# Design review: a nanobody against the toxin RelE

The starting design was a 113-residue nanobody (VHH) modelled against the addiction module toxin RelE from unclassified Candidatus Dependentiae.

Target sequence: MSERNSFQNYVITFKASARKELDNLEKFIAFKIDKKLQDLVAGLANVDLKKMQGYVSTYRMRCGDYRIIFEDHRTTITILVIKVGHRKDVYE

Starting nanobody: QVQLQESGGGLVQAGGSLRLSCAASGNIFRIQGYGWYRQAPGKEREFVAAIGFLGITLYADSVKGRFTISRDNAKNTVYLQMNSLKPEDTAVYYCASVNPQYWGQGTQVTVSS

Predicted starting complex, target first:
Amino acid sequence: MSERNSFQNYVITFKASARKELDNLEKFIAFKIDKKLQDLVAGLANVDLKKMQGYVSTYRMRCGDYRIIFEDHRTTITILVIKVGHRKDVYE
Amino acid sequence: QVQLQESGGGLVQAGGSLRLSCAASGNIFRIQGYGWYRQAPGKEREFVAAIGFLGITLYADSVKGRFTISRDNAKNTVYLQMNSLKPEDTAVYYCASVNPQYWGQGTQVTVSS
């Protein structure tokens, strides 16, 4: 089920492995994901979010065939991106 | 609702360098990214470089290794550092926002041989 975007004004951070995954993508695709993450922290409704079962405060965002997995660190108003990959390579 | 103002254009000898600036003002909180485009007389406007919210950059093949796009979010300003300039880089350079798209007025860059 899609979640309402409640991430306005969050700071985006990356686990080192997730940043490497983003940097290794084709540059145009990485640029689209960059834009979608900006939409997320702008509080826009045009993001496709799901809360991940079995995890506390972990979400999946869709960008075309790609998936971005992140944690909500509410006490610091911070998103930690933990995984970026093609849907075939991201288990959910 | 967004104003983009380019500066830093001018006349330079081949092999020289220029740094263009683009100051953004107005309702900019929804701007996804910024880019530079250029148009030489009698030619179509062409993509030069773009930079995203998280710093992901794109470059046209013709400028890779010579031009560098950067941004300073505290100043709401985007830069294009142009090195090893060639006469074929002569054009009006336009700053544009990405999604939504707004355009600056352009700044002339002229590279003499």

Numbering is sequential along each chain and follows no antibody scheme. All structures and binding effects described here were computed, and none was observed experimentally.

The nanobody sat mainly against the target helix running from K27 to A42. In its CDR2, A50, I56 and L58 gathered around target F31, while F53, L54 and G55 made backbone hydrogen bonds to target D34. In CDR1, I31 and Q32 bonded to target Q38. Each candidate was compared with the working design, the best one up to that point.

## 1. I56->L

The binder's I56 lay against target L22, A30, F31 and D34. Modelling gave sharply impaired binding, with no reliable placement. Leucine only moves isoleucine's branch outward, so this site probably reads shape as well as hydrophobicity.

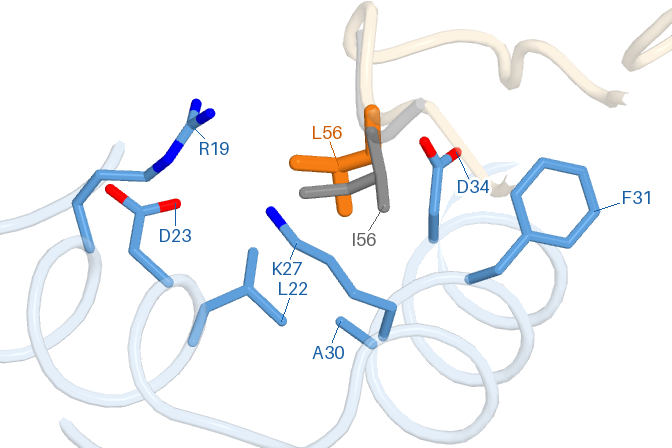
I56->L near target L22, A30, F31 and D34, with the old side chain gray, the new one orange and target residues blue. These views use one predicted model apiece and draw its polar contacts as dashes; a bond that most other predictions lack is treated as absent in the text.

## 2. R30->S/G52->S

The binder's R30 grazed target L44, and its G52 grazed target F31 and D34. The predicted interaction kept about the same strength, and the working design stayed. S30 made no lasting contact, while S52 met F31 and hydrogen-bonded to D34. Lost contacts at binder I56 and L58 may have offset that gain.

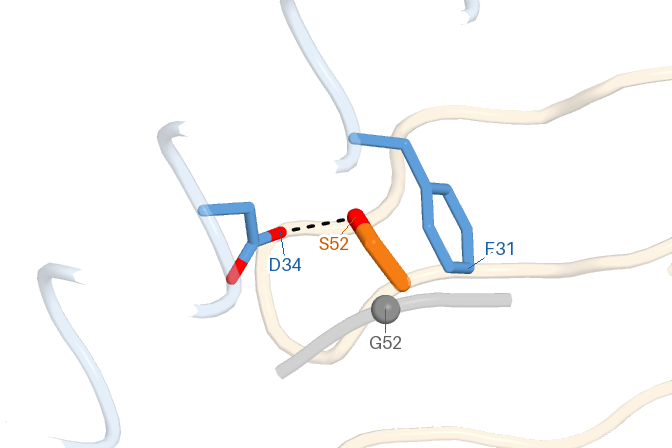
G52->S beside target F31 and D34.

## 3. Q32->N/I56->M

The binder's Q32 hydrogen-bonded to target Q38 and D39, and I56 nestled beside target F31. The pair likely disfavored complex formation and was dropped. The shorter N32 touched Q38 but lost both bonds. M56 kept isoleucine's partners and added a backbone bond to target D34. Either the lost bonds or methionine's flexibility could have been responsible.

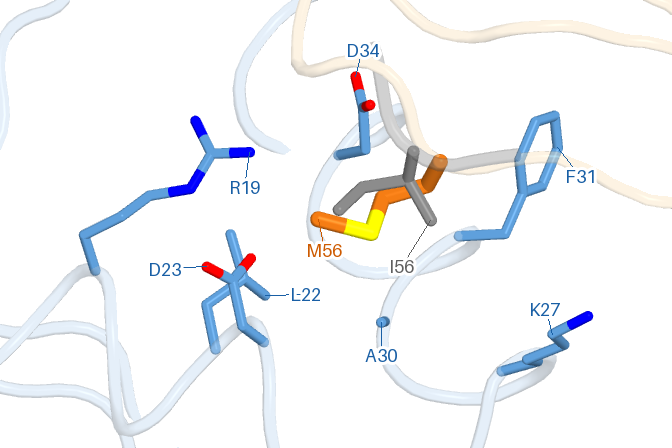
I56->M among target L22, A30, F31 and D34.

## 4. Q32->M/L58->G

This candidate changed the binder's Q32, bonded to target Q38 and D39, and L58, which rested on target K27 and F31. The predicted bottom line was much poorer binding, without a dependable pose. Methionine lacks glutamine's hydrogen-bonding amide and glycine leaves F31 less covered, but the two effects could not be separated.

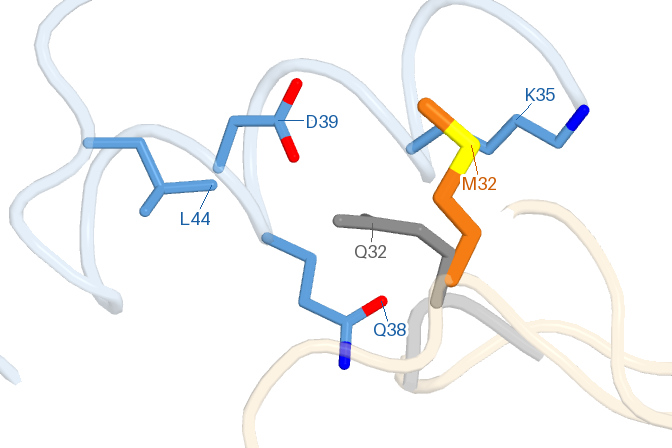
Q32->M overlaid on the earlier design's pose, near target K35, Q38 and D39.

## 5. F53->N/L54->M

The binder's F53 leaned on target Q38 and V41. Its L54 reached target strand residues I12 and F14, along with D34 and L37. The model returned impaired binding and an uncertain placement. Replacing a ring with a small amide, and leucine with a more flexible chain, may have loosened the fit on this largely nonpolar patch.

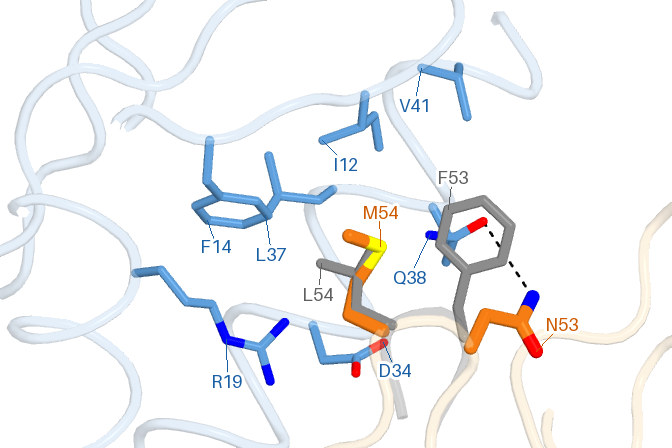
F53->N/L54->M with target I12, F14, L37, Q38 and V41.

## 6. G52->K

The binder's G52 only brushed target F31 and D34. The computed interaction lost a great deal of strength, and no convincing complex formed. Although lysine could in principle pair with D34, a gap that accepted serine was probably too tight for it.

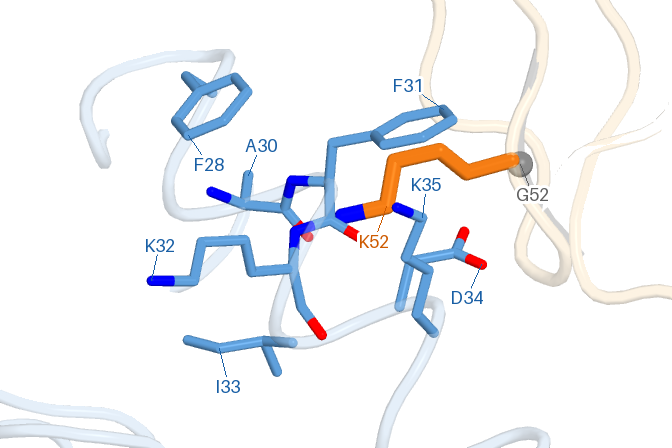
G52->K overlaid on the earlier design's pose, near target F31, D34 and K35.

## 7. L54->V/L58->I

The binder's L54 contacted target I12, F14, D34 and L37, and L58 contacted target K27 and F31. These mutations likely favored complex formation, and the candidate became the working design. V54 kept leucine's partners and added a backbone bond to target R19, while I58 retained only F31. The shorter valine may have let the loop settle closer, though neither mutation was tested alone.

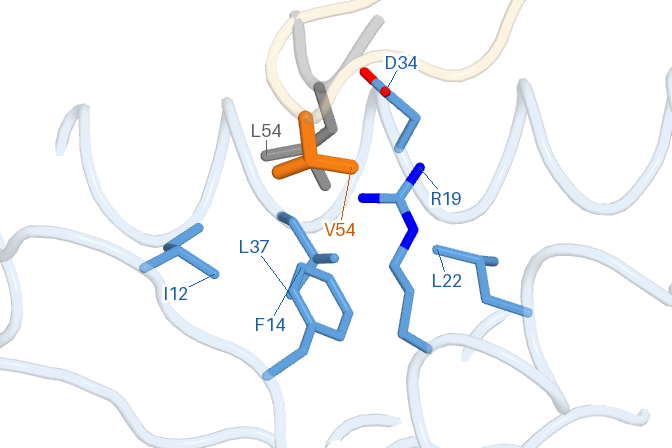
L54->V with target I12, F14, R19, D34 and L37.

## 8. I58->R

The binder's I58 rested on the ring of target F31. The prediction came down to far poorer binding, with no trustworthy pose. Arginine plausibly replaced a compact nonpolar contact with a positive charge uncomfortably near target K27.

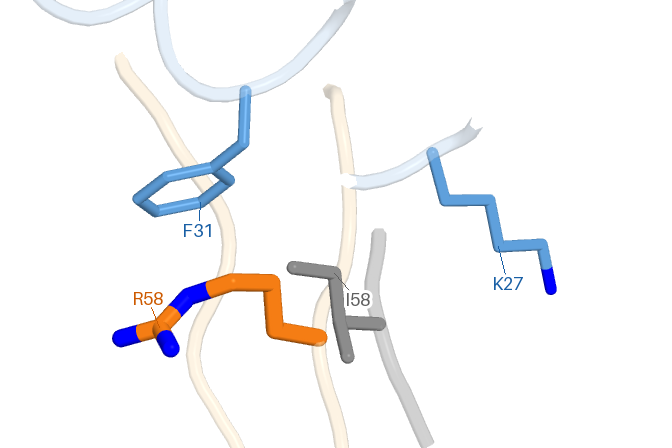
I58->R beside target K27 and F31.

## 9. R30->L/V54->A

The binder's R30 skimmed target A42 and L44, while V54 filled the patch at target I12, F14 and L37. Modelled binding was heavily impaired, and the placement became unreliable. Since an earlier candidate had tolerated losing R30, the likelier cause was alanine being too small for that patch.

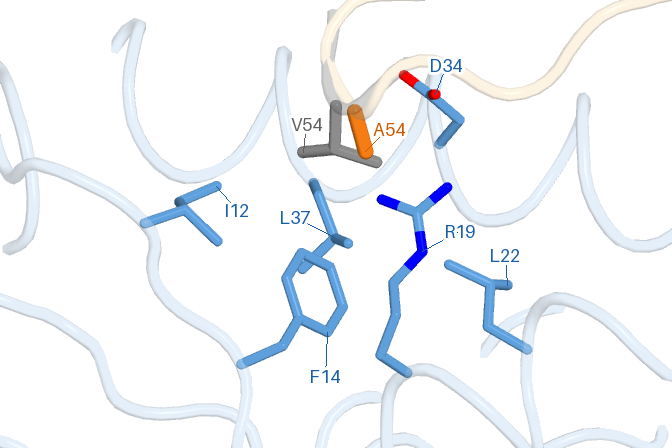
V54->A with target I12, F14 and L37.

## 10. I56->E

The binder's I56 still lay among target L22, A30, F31 and D34. The variant's predicted interaction was far weaker than the working design's and had no settled pose. Glutamate would bring a negative charge into mostly nonpolar surroundings, next to the like-charged D34.

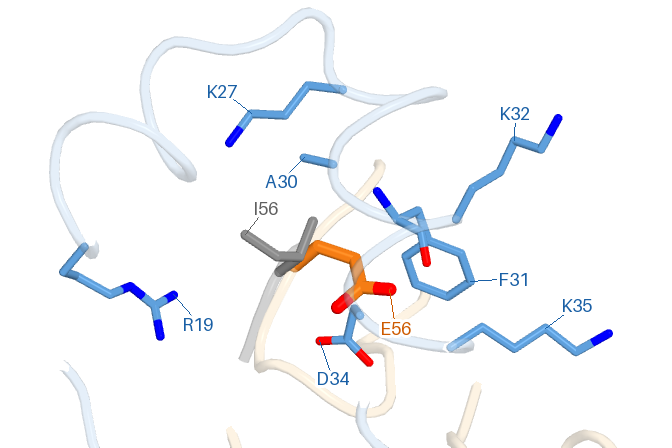
I56->E overlaid on the earlier design's pose, near target A30, F31 and D34.

## 11. G33->Q

The binder's G33, in CDR1, made only glancing contact with target Q38. Glutamine likely favored complex formation by a wide margin and was carried forward. Q33 lay against target F31 and K35 and hydrogen-bonded to D34 and the backbone of F31. The binder's F53 also gained target L37, and its R30 took over I31's backbone bond to Q38. The new side chain apparently filled an empty space with an amide suited to the helix's polar groups.

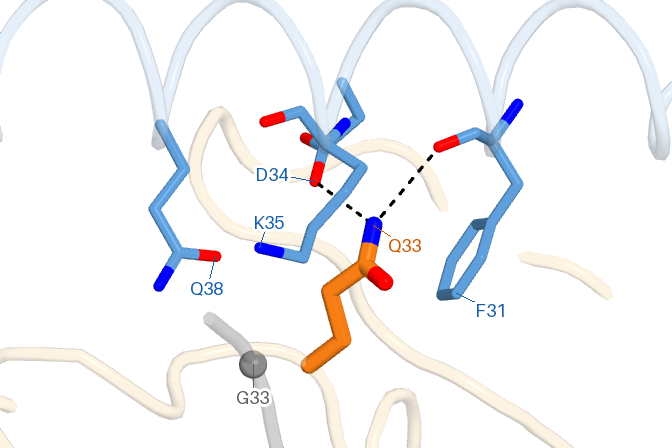
G33->Q with target F31, D34, K35 and Q38.

## 12. G52->F/I58->V

The binder's G52 sat lightly by target F31 and D34, and I58 now touched both target K27 and F31. The computed verdict was much poorer binding, with no credible placement. Crowding at position 52 would fit the lysine result, although shortening position 58 may have contributed.

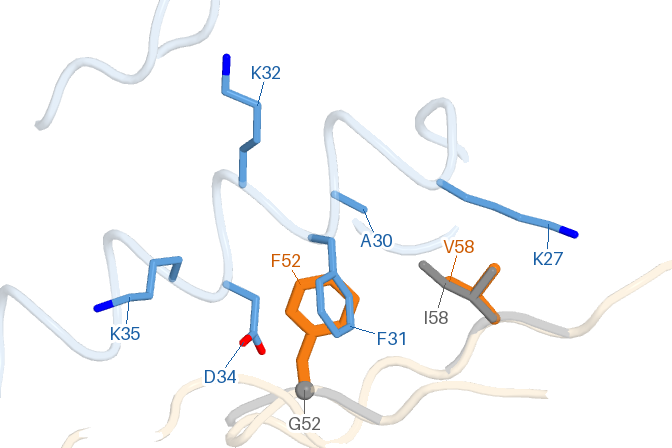
G52->F/I58->V overlaid on the earlier design's pose, near target K27, F31 and D34.

## 13. N99->R

The binder's N99, in CDR3, lay against target K35. The model indicated impaired binding, and asparagine was kept. R99 scarcely reached K35, perhaps because it was repelled by that residue and the neighboring target K32.

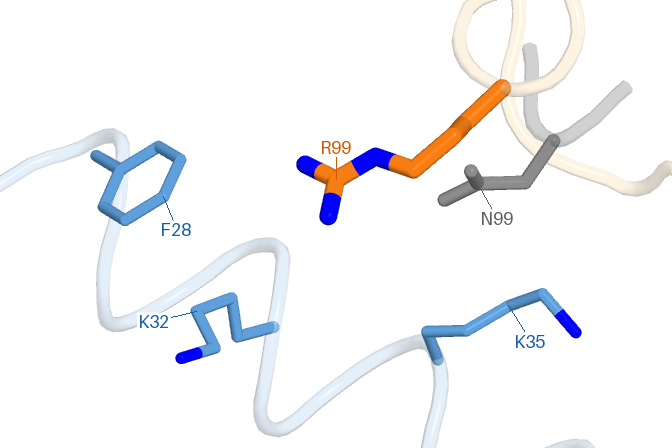
N99->R near target F28, K32 and K35.

## 14. I58->L/P100->A

The binder's I58 contacted target K27 and F31, while P100 had no stable target partner. The predicted interaction gained strength, making this the working design. The restored L58 held the same partners, and A100 still made no steady contact. Binder T57 gained a backbone bond to K27, while Q33 lost its packing against F31 and N99 its contact with target K35. A subtle reseating of the loops was plausible, but the contacts did not show which mutation mattered.

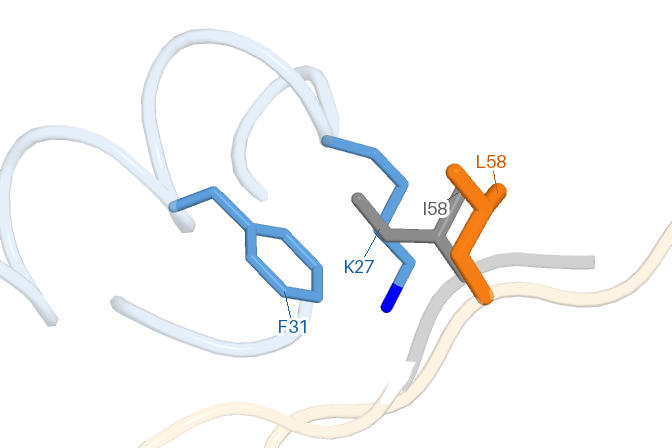
I58->L beside target K27 and F31.

## 15. I31->T

By this point the binder's I31 only grazed target Q38. Threonine likely left complex formation about unaffected and was not adopted. T31 touched Q38 just as lightly, suggesting that this side chain contributed little.

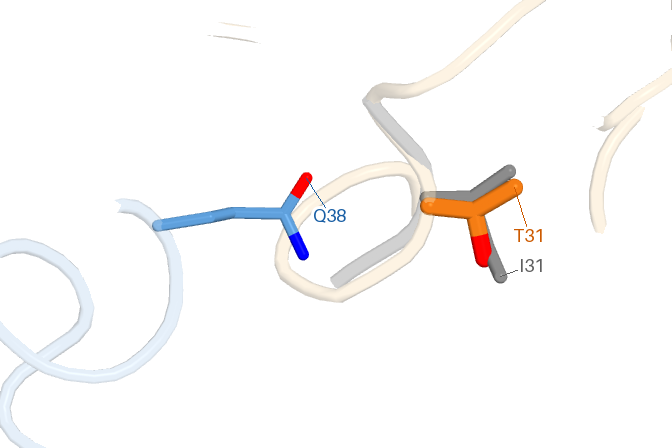
I31->T beside target Q38.

## 16. I51->V/I56->V

The binder's I51 brushed target F31, and I56 occupied its site among target L22, A30, F31 and D34. In sum, predicted binding was essentially unchanged, and the working design stood. Both valines kept the existing contacts. Valine shares isoleucine's branching next to the backbone, which leucine, methionine and glutamate lack, so that shape may be what position 56 needs.

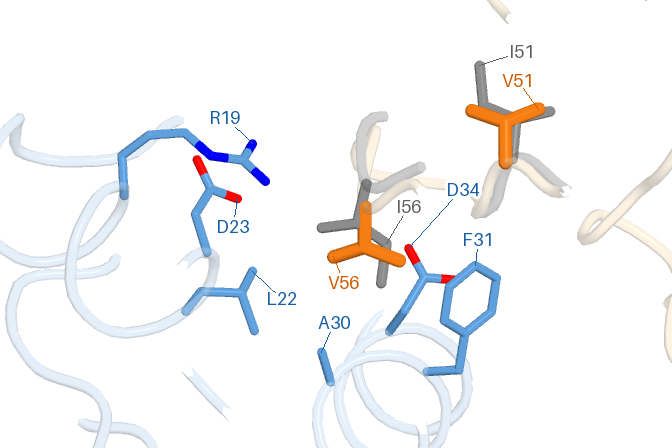
I51->V/I56->V with target L22, A30, F31 and D34.

## 17. F53->L/L58->I

The binder's F53 spanned target L37, Q38 and V41, and L58 contacted target K27 and F31. Modelling pointed to impaired binding, so neither mutation was kept. L53 held its backbone bond to target D34 but lost L37 and V41. I58 traded K27 for target F28, and binder T57 lost its bond to K27. The missing ring was a probable cause, with the shift at position 58 possibly adding to it.

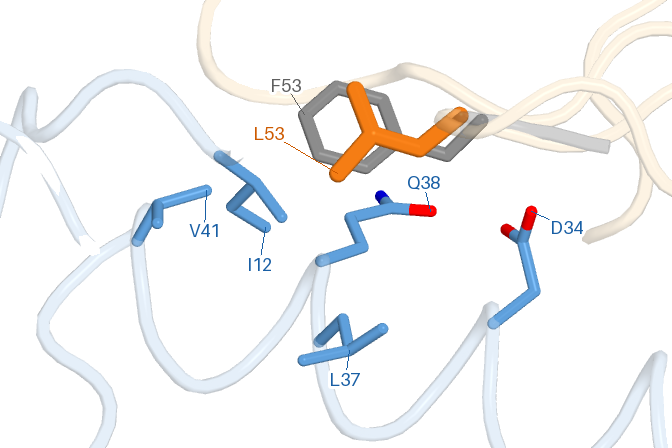
F53->L with target D34, L37, Q38 and V41.

## The final design and what the target wants

The best design was candidate 14, which differed from the start by G33->Q/L54->V/P100->A. Its predicted binding was far better than the starting design's, and its interface was modelled with confidence.

Final nanobody: QVQLQESGGGLVQAGGSLRLSCAASGNIFRIQQYGWYRQAPGKEREFVAAIGFVGITLYADSVKGRFTISRDNAKNTVYLQMNSLKPEDTAVYYCASVNAQYWGQGTQVTVSS

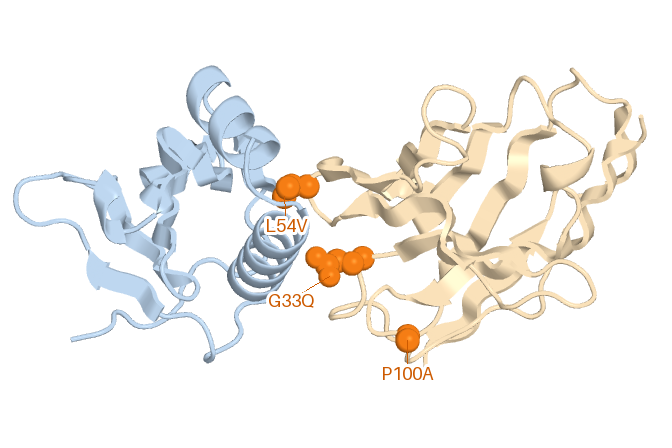
The final complex, with the target pale blue, the binder pale orange and the side chains that differ from the start as orange spheres.

The predictions favored nonpolar side chains fitted closely around a hydrogen-bonded center at target D34. Binder Q33, the clearest single gain, bonded to D34 and the backbone of target F31, while the backbone at binder positions 53 and 54 also engaged D34. Around that center, the preferred binder residues were phenylalanine at 53 over target L37 and V41, valine at 54 against target I12 and F14, isoleucine or valine at 56 beside target L22 and A30, and leucine or possibly isoleucine at 58 over target F31. Glutamine was the safest choice at binder 32, next to target Q38, while the side chains at 30, 31 and 51 appeared more forgiving.

The predictions argued against anything much larger than serine at binder 52, against leucine or an acidic residue at 56, and against arginine at 58 or 99, where target lysines lie close. Shrinking 53, or cutting 54 or 58 down to a minimal side chain, also looked unfavorable, though those mutations were only tried in pairs.